Reshaping a minibinder for a Clostridium DUF4325 protein

The target is a DUF4325 domain-containing protein from Clostridium intestinale, possibly just one domain of it. The binding site is mostly helical, with a hydrophobic patch beside an acidic cluster. All structures and binding effects here are computed, and none has been measured.

Target sequence: MKIKIGFENEDGSEEIKVFESLKLKGRALRRYLEVQDVLEDAQRVGTFNTSHFDLMMEFIVECFGNKFTTDELLDGVDIEDIYLHYKTLSKEIQDKTTKKMKNISKN

Starting binder, 65 residues: SLYEKRFRFFILVFNAVRDAEDRESIDAAEEEFIRLFVRNGLSEEEARELAKKYFAKLEKFLASQ

The predicted pose of the binder on its target:
């Protein structure tokens, strides 16, 4: 998947850079399951906070091979779009798994 | 903080729109979102502009799946 991140130049103009995610294999799936367990529990009980948002951003950065930082993501992407990017990565990982794996990860 | 509240509310609205079976349910979710932001200090005009932005992004995202 590809995402756009805005970077502010010294003159105040914005430069948009496009990044492509790594090839998402079993390590990304394992990491996704760990992250998703934490985020779904927090959302279900209403305890979603900054640490959960940071975890989501860390996962995105990892999926993009650390080509940008969580600070660059936070500063260069609207907050709602960060969540939508997480959902896109989540779907991409799930779609690359077998039907068996998809059935196991029902949420 | 209001930042964390906006993020949490977007996630809640996302789930409601994703699971909605008809336009009436989507419109109801948008009105709830507007009311929620007014209660949290936005003017009605500001809340409607933010809701318009978020729902446009959600509809575009869901159509692209």
């Amino acid at each position: 998947m590809k995402i756009k991140i805005g970077f502010e130049n010294e003159d105040g103009s914005e430069e948009i850079k496009v990044f492509e995610s790594l090839k998402l294999k079993g390590r990304a799936l394992r990491r996704y399951l760990e992250v998703q367990d934490v985020l779904e529990d927090a959302q279900r009980v209403g305890t979603f906070n900054t640490s959960h948002f940071d975890l989501m951003m860390e996962f995105i950065v990892e999926c993009f091979g650390n080509k940008f930082t969580t600070d660059e993501l936070l500063d260069g992407v609207d907050i709602e779009d960060i969540y939508l990017h997480y959902k896109t990565l989540s779907k991409e990982i799930q779609d690359k798994t077998t039907k068996k794996m998809k059935n196991i990860s029902k949420n | 903080s209001l930042y964390e509240k906006r993020f949490r509310f977007f996630i809640l609205v996302f789930n409601a729109v994703r699971d909605a079976e008809d336009r009436e349910s989507i419109d109801a979710a948008e009105e709830e979102f507007i009311r929620l932001f007014v209660r949290n200090g936005l003017s009605e005009e500001e809340a409607r502009e933010l809701a318009k932005k978020y729902f446009a992004k959600l509809e575009k995202f869901l159509a692209s799946q």

The binder's first helix lies against target F48, F53, M56, I79 and Y83, while its third faces target D78, E80 and D81 and runs on past L84 and K87. Every replacement is in the binder, and each design is compared with the parent, the best design so far.

What does K53Y+K57D do? Binder K53 forms salt bridges with target D78 and E80, and binder K57 with those and D81. Prediction: The design comes out far behind, with no reliable pose. Trading two positive charges for a neutral ring and an acid probably suits the acidic cluster poorly, though the replacements cannot be judged separately.

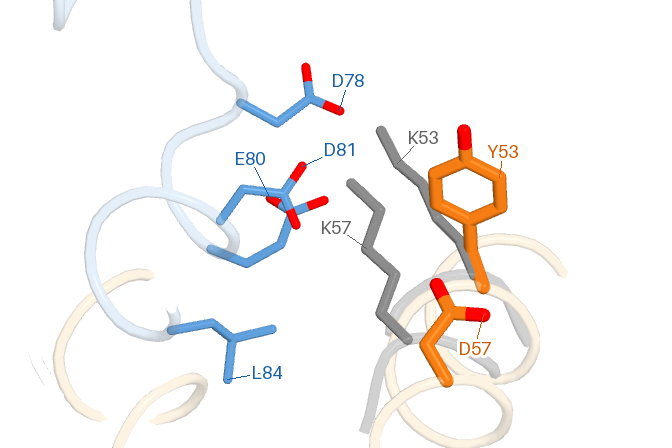
K53Y+K57D laid onto the parent's pose near target D78, E80, D81 and L84, with old side chains gray, new ones orange and target residues blue. Throughout, dashed lines are the polar contacts of just the one model drawn; the discussion ignores those that don't recur across predictions.

How does R6Q fare? Binder R6, in the first helix, has no lasting contact with the target. Prediction: This design is predicted to bind more tightly and becomes the parent. Glutamine makes no lasting contact either, so the interface does not explain the gain.

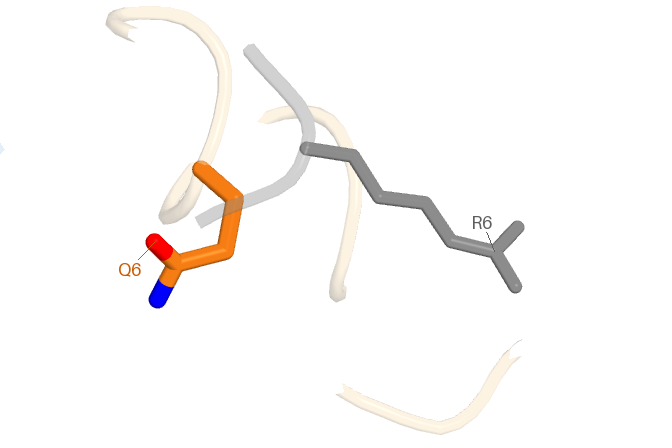
R6Q, with no target residue close enough to draw.

What about F7L? Binder F7 sits among target F48, F53, M56, I79, I82 and Y83. Prediction: The effect is strongly negative. Leucine keeps only F48 and F53, suggesting that it is too small to fill the pocket as the ring does.

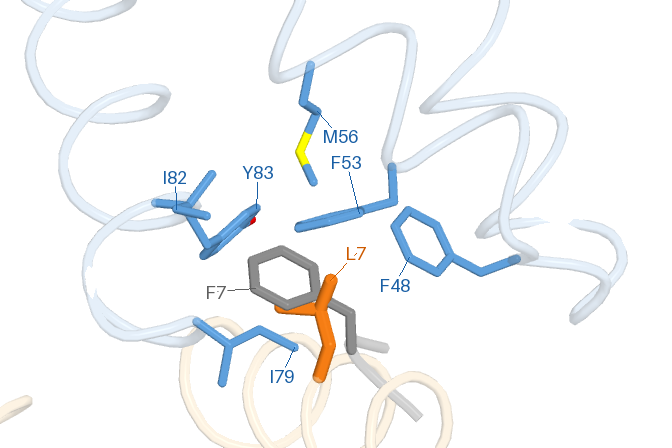
F7L among target F48, F53, M56, I79, I82 and Y83.

What follows from S25G? Binder S25 is in the second helix and does not steadily touch the target. Prediction: The variant falls far behind and has no dependable pose. Glycine's flexibility may loosen the helix, but the contacts offer no explanation.

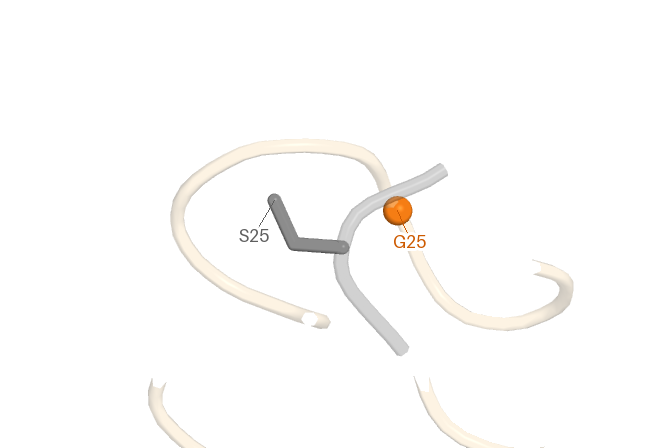
S25G laid onto the parent's pose, with no target residue nearby.

And E30L? Binder E30, also in the second helix, likewise lacks a stable partner on the target. Prediction: Binding is expected to be much weaker. Leucine stays off the target too, while first-helix contacts shift, with binder F7 losing target I82 and binder F10 trading I79 for Y83. Any effect is presumably indirect.

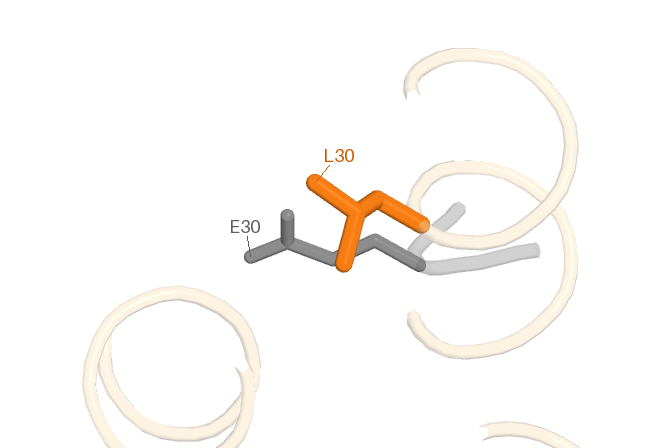
E30L, with no target residue in range.

What happens with F7L+F14Y? Binder F7 occupies the hydrophobic pocket, and binder F14 rests against target Y83, L84 and K87. Prediction: The pair comes out behind. Y14 keeps the same neighbors, but L7 reaches only F48, F53 and I79, again suggesting an underfilled pocket. Why the loss is milder than with F7L alone is unclear.

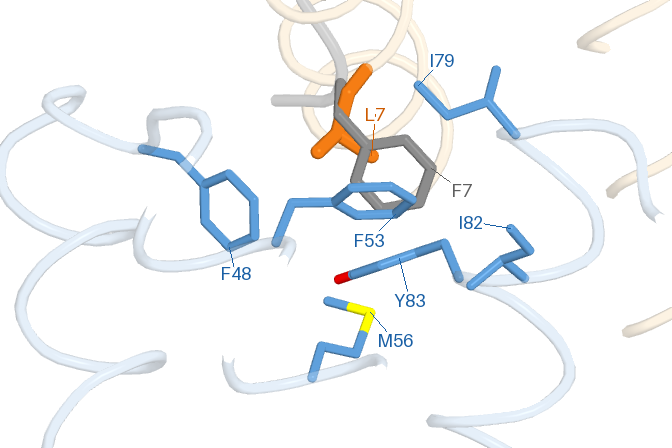
F7L from this pair, beside target F48, F53, M56, I79, I82 and Y83.

What does F61Y change? Binder F61, late in the third helix, leans on target K87 and T88. Prediction: The replacement is predicted to stabilize the complex, and the parent now carries R6Q+F61Y. Tyrosine preserves the packing and adds a hydrogen bond to the backbone of K87, a plausible source of the gain.

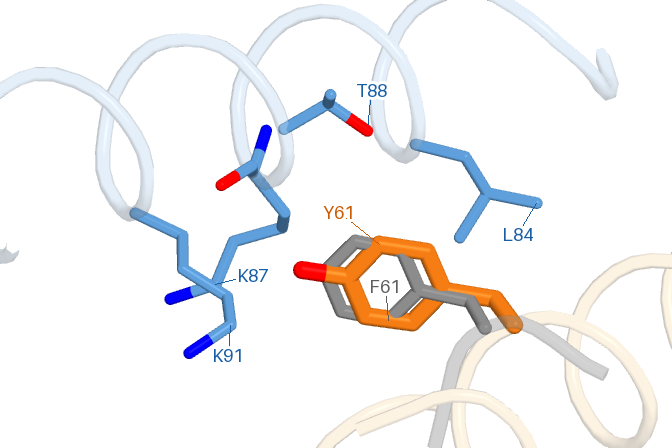
F61Y near target L84, K87, T88 and K91.

How does F14Y do on its own? In this parent, binder F14 still lies against target Y83, L84 and K87. Prediction: The design comes out far behind. Tyrosine touches the same residues and its hydroxyl finds no hydrogen bond on the target, but the contacts do not account for so large a loss.

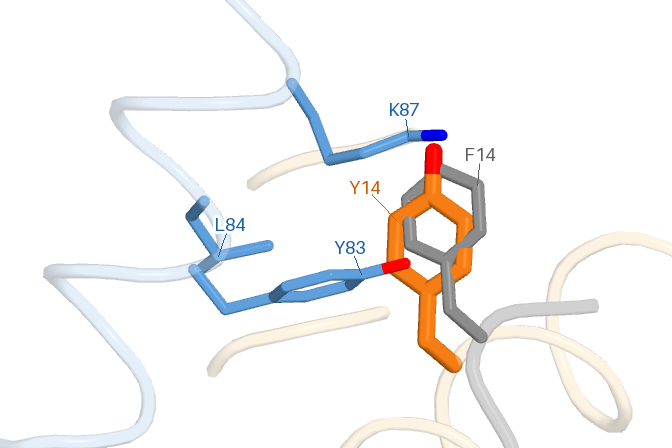
F14Y beside target Y83, L84 and K87.

What about F14Y+A28E? Binder F14 contacts target Y83, L84 and K87, while binder A28, in the second helix, has no regular target contact. Prediction: The effect is large and negative, and no convincing pose emerges. F14Y alone already does badly, so the part played by A28E is uncertain.

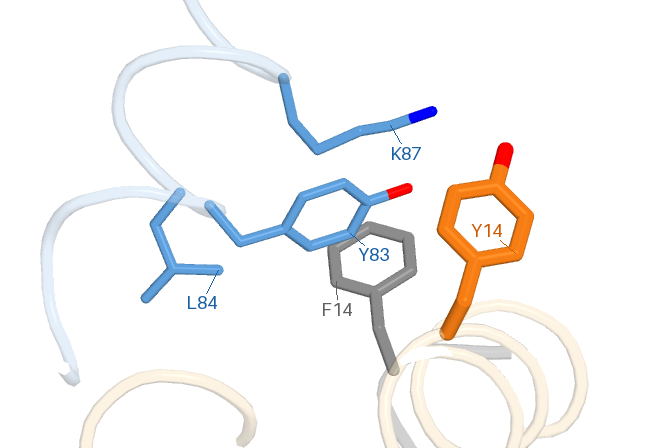
F14Y from this pair, laid onto the parent's pose by target Y83, L84 and K87.

Where does L58Y lead? Binder L58, in the third helix, only grazes target L84. Prediction: It is predicted to destabilize the complex greatly. Tyrosine meets target E80, Y83 and L84 and hydrogen bonds to the E80 backbone, but binder E4 leaves F53 and L74, and binder K53 leaves E80. The bulky ring may push the binder out of position, so added contacts need not help.

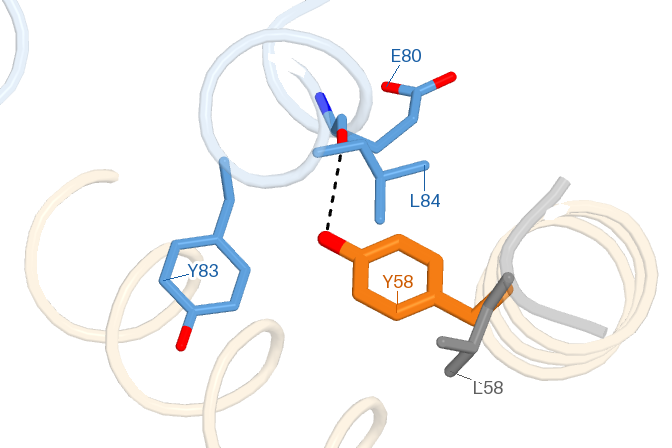
L58Y against target E80, Y83 and L84.

What comes of F7L+E24G? Binder F7 fills the pocket between target F48, F53 and their neighbors, and binder E24, in the second helix, has no persistent target contact. Prediction: The design trails by a wide margin, without a trustworthy pose. This fits the earlier F7L results, though the glycine may contribute too.

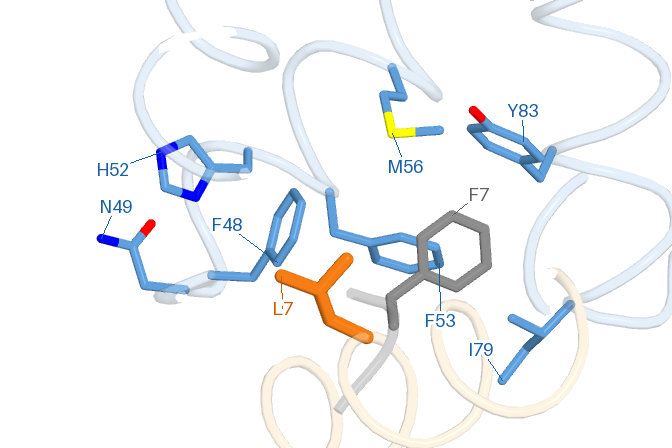
F7L from this pair, near target F48, F53, M56, I79 and Y83.

How does R8Y fare? Binder R8 lies against F48, in a loop of the target. Prediction: The design is predicted to bind much more weakly. Tyrosine also meets F48, and binder E4 loses target L74. Arginine's charge or flexibility may matter, but these small contact changes leave the cause open.

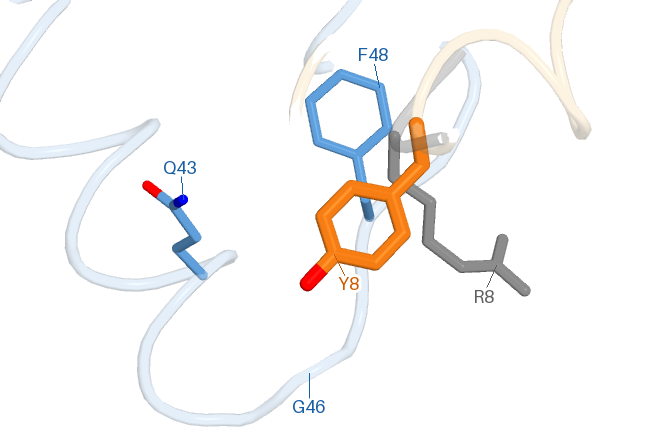
R8Y near target Q43, G46 and F48.

What does E4V do? Binder E4, early in the first helix, touches target F53 and L74. Prediction: Valine comes out behind. It keeps F53 and exchanges L74 for T50. Its short, branched side chain has less reach and is less favorable in a helix, either of which could explain the loss.

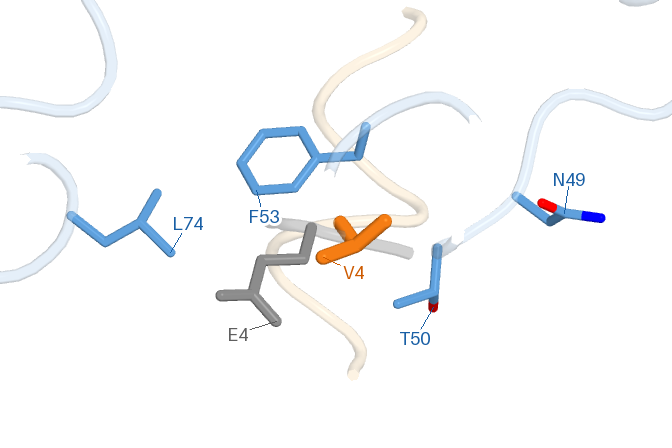
E4V near target N49, T50, F53 and L74.

And N15P? Binder N15, in the first helix, just brushes target Q43. Prediction: The effect is strongly negative, and the binder finds no settled pose. Proline cannot donate a backbone hydrogen bond and probably disrupts the helix that carries the main hydrophobic contacts.

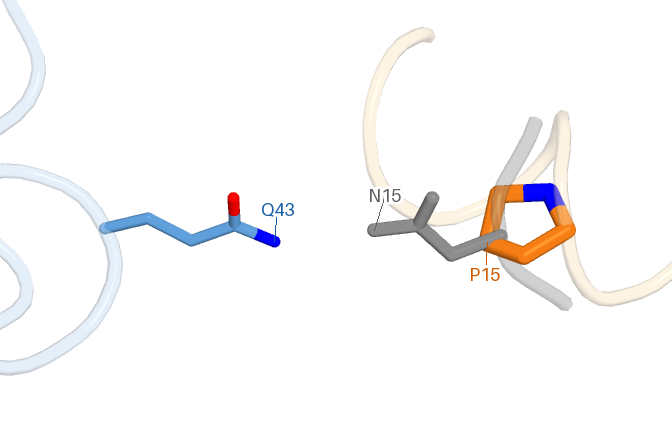
N15P beside target Q43.

What happens with F7M? Binder F7 contacts target F48, F53, M56, I79, I82 and Y83. Prediction: Methionine comes out far behind. It retains F53, I82 and Y83 but misses F48, M56 and I79. Together with the leucine results, this suggests that the pocket needs the breadth of a ring as well as hydrophobicity.

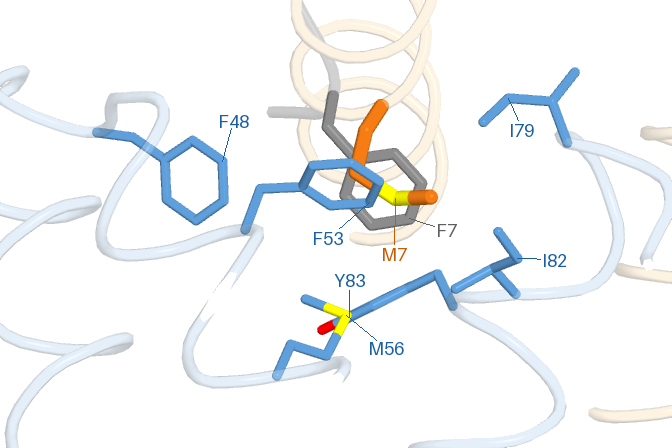
F7M among target F48, F53, M56, I79, I82 and Y83.

What about F14D? Binder F14 covers target Y83, L84 and K87. Prediction: Aspartate is predicted to destabilize the complex severely, leaving no credible pose. Although K87 is positive, a short acid probably cannot replace the ring's packing on this largely nonpolar surface.

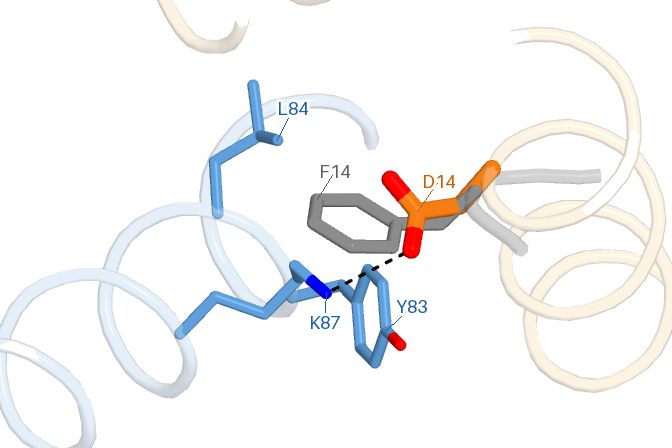
F14D laid onto the parent's pose by target Y83, L84 and K87.

How does F14Y+K53R fare? Binder F14 touches target Y83, L84 and K87, and in this parent binder K53 rests on target E80 without a salt bridge. Prediction: The pair comes out ahead and becomes the parent. Y14 keeps its neighbors, and R53 forms a salt bridge with E80. Binder K57 also gains a salt bridge with target D78, and binder Y61 a hydrogen bond to the target T88 backbone. Since F14Y alone does badly on the same parent, arginine appears to make the difference, perhaps by gripping the acidic cluster better. K53R is not tested without F14Y.

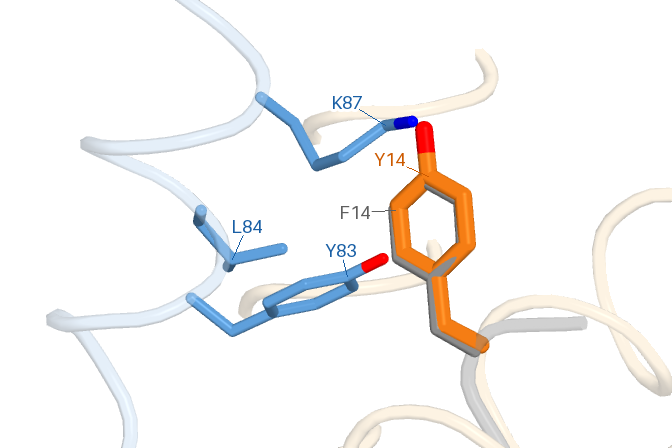
F14Y from this pair, beside target Y83, L84 and K87.

What does I11R do? Binder I11 nestles against target Q43, F48 and Y83. Prediction: Binding is expected to be far weaker. Arginine keeps only Y83, and nearby contacts rearrange, with binder F7 losing target I79. A long, charged side chain seems a poor fit between the target's aromatic rings.

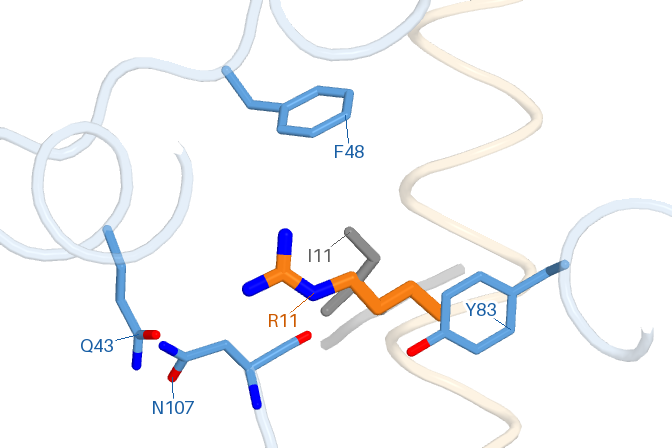
I11R near target Q43, F48, Y83 and N107.

The best design overall carries R6Q+F14Y+K53R+F61Y. It comes out far ahead of the starting binder in the prediction, and its interface is modelled with confidence.

Final binder: SLYEKQFRFFILVYNAVRDAEDRESIDAAEEEFIRLFVRNGLSEEEARELAKRYFAKLEKYLASQ

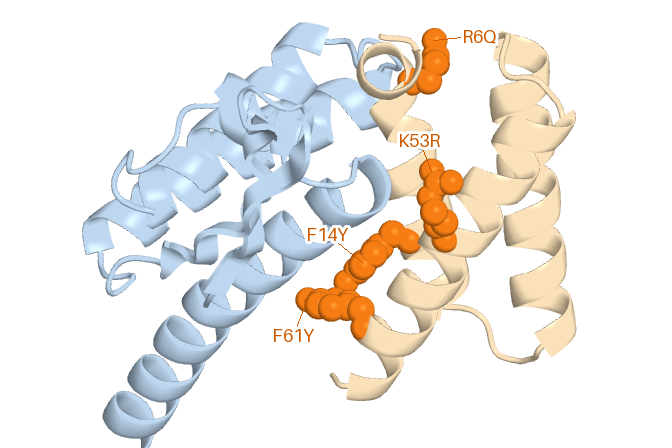
The final complex, with the target pale blue, the binder pale orange and side chains that differ from the start shown as orange spheres.

For this target, the predictions favor a hydrophobic first helix, with phenylalanine at binder position 7 filling the pocket around target F48, F53 and Y83, and a nonpolar residue such as isoleucine at 11. Position 14 favors a ring over target Y83, L84 and K87, although tyrosine comes out ahead only alongside R53. On the third helix, they favor positive side chains at 53 and 57 facing target D78, E80 and D81, and tyrosine at 61 to reach the backbone of target K87 and T88. They also prefer glutamine at 6 and retaining binder E4 and R8.

The predictions disfavor leucine or methionine at 7, arginine at 11, aspartate at 14, a bulky ring at 58, proline within the first helix, and replacing the positive pair with tyrosine and aspartate. The second helix also calls for care, since S25G and E30L both bring large predicted losses without steadily touching the target.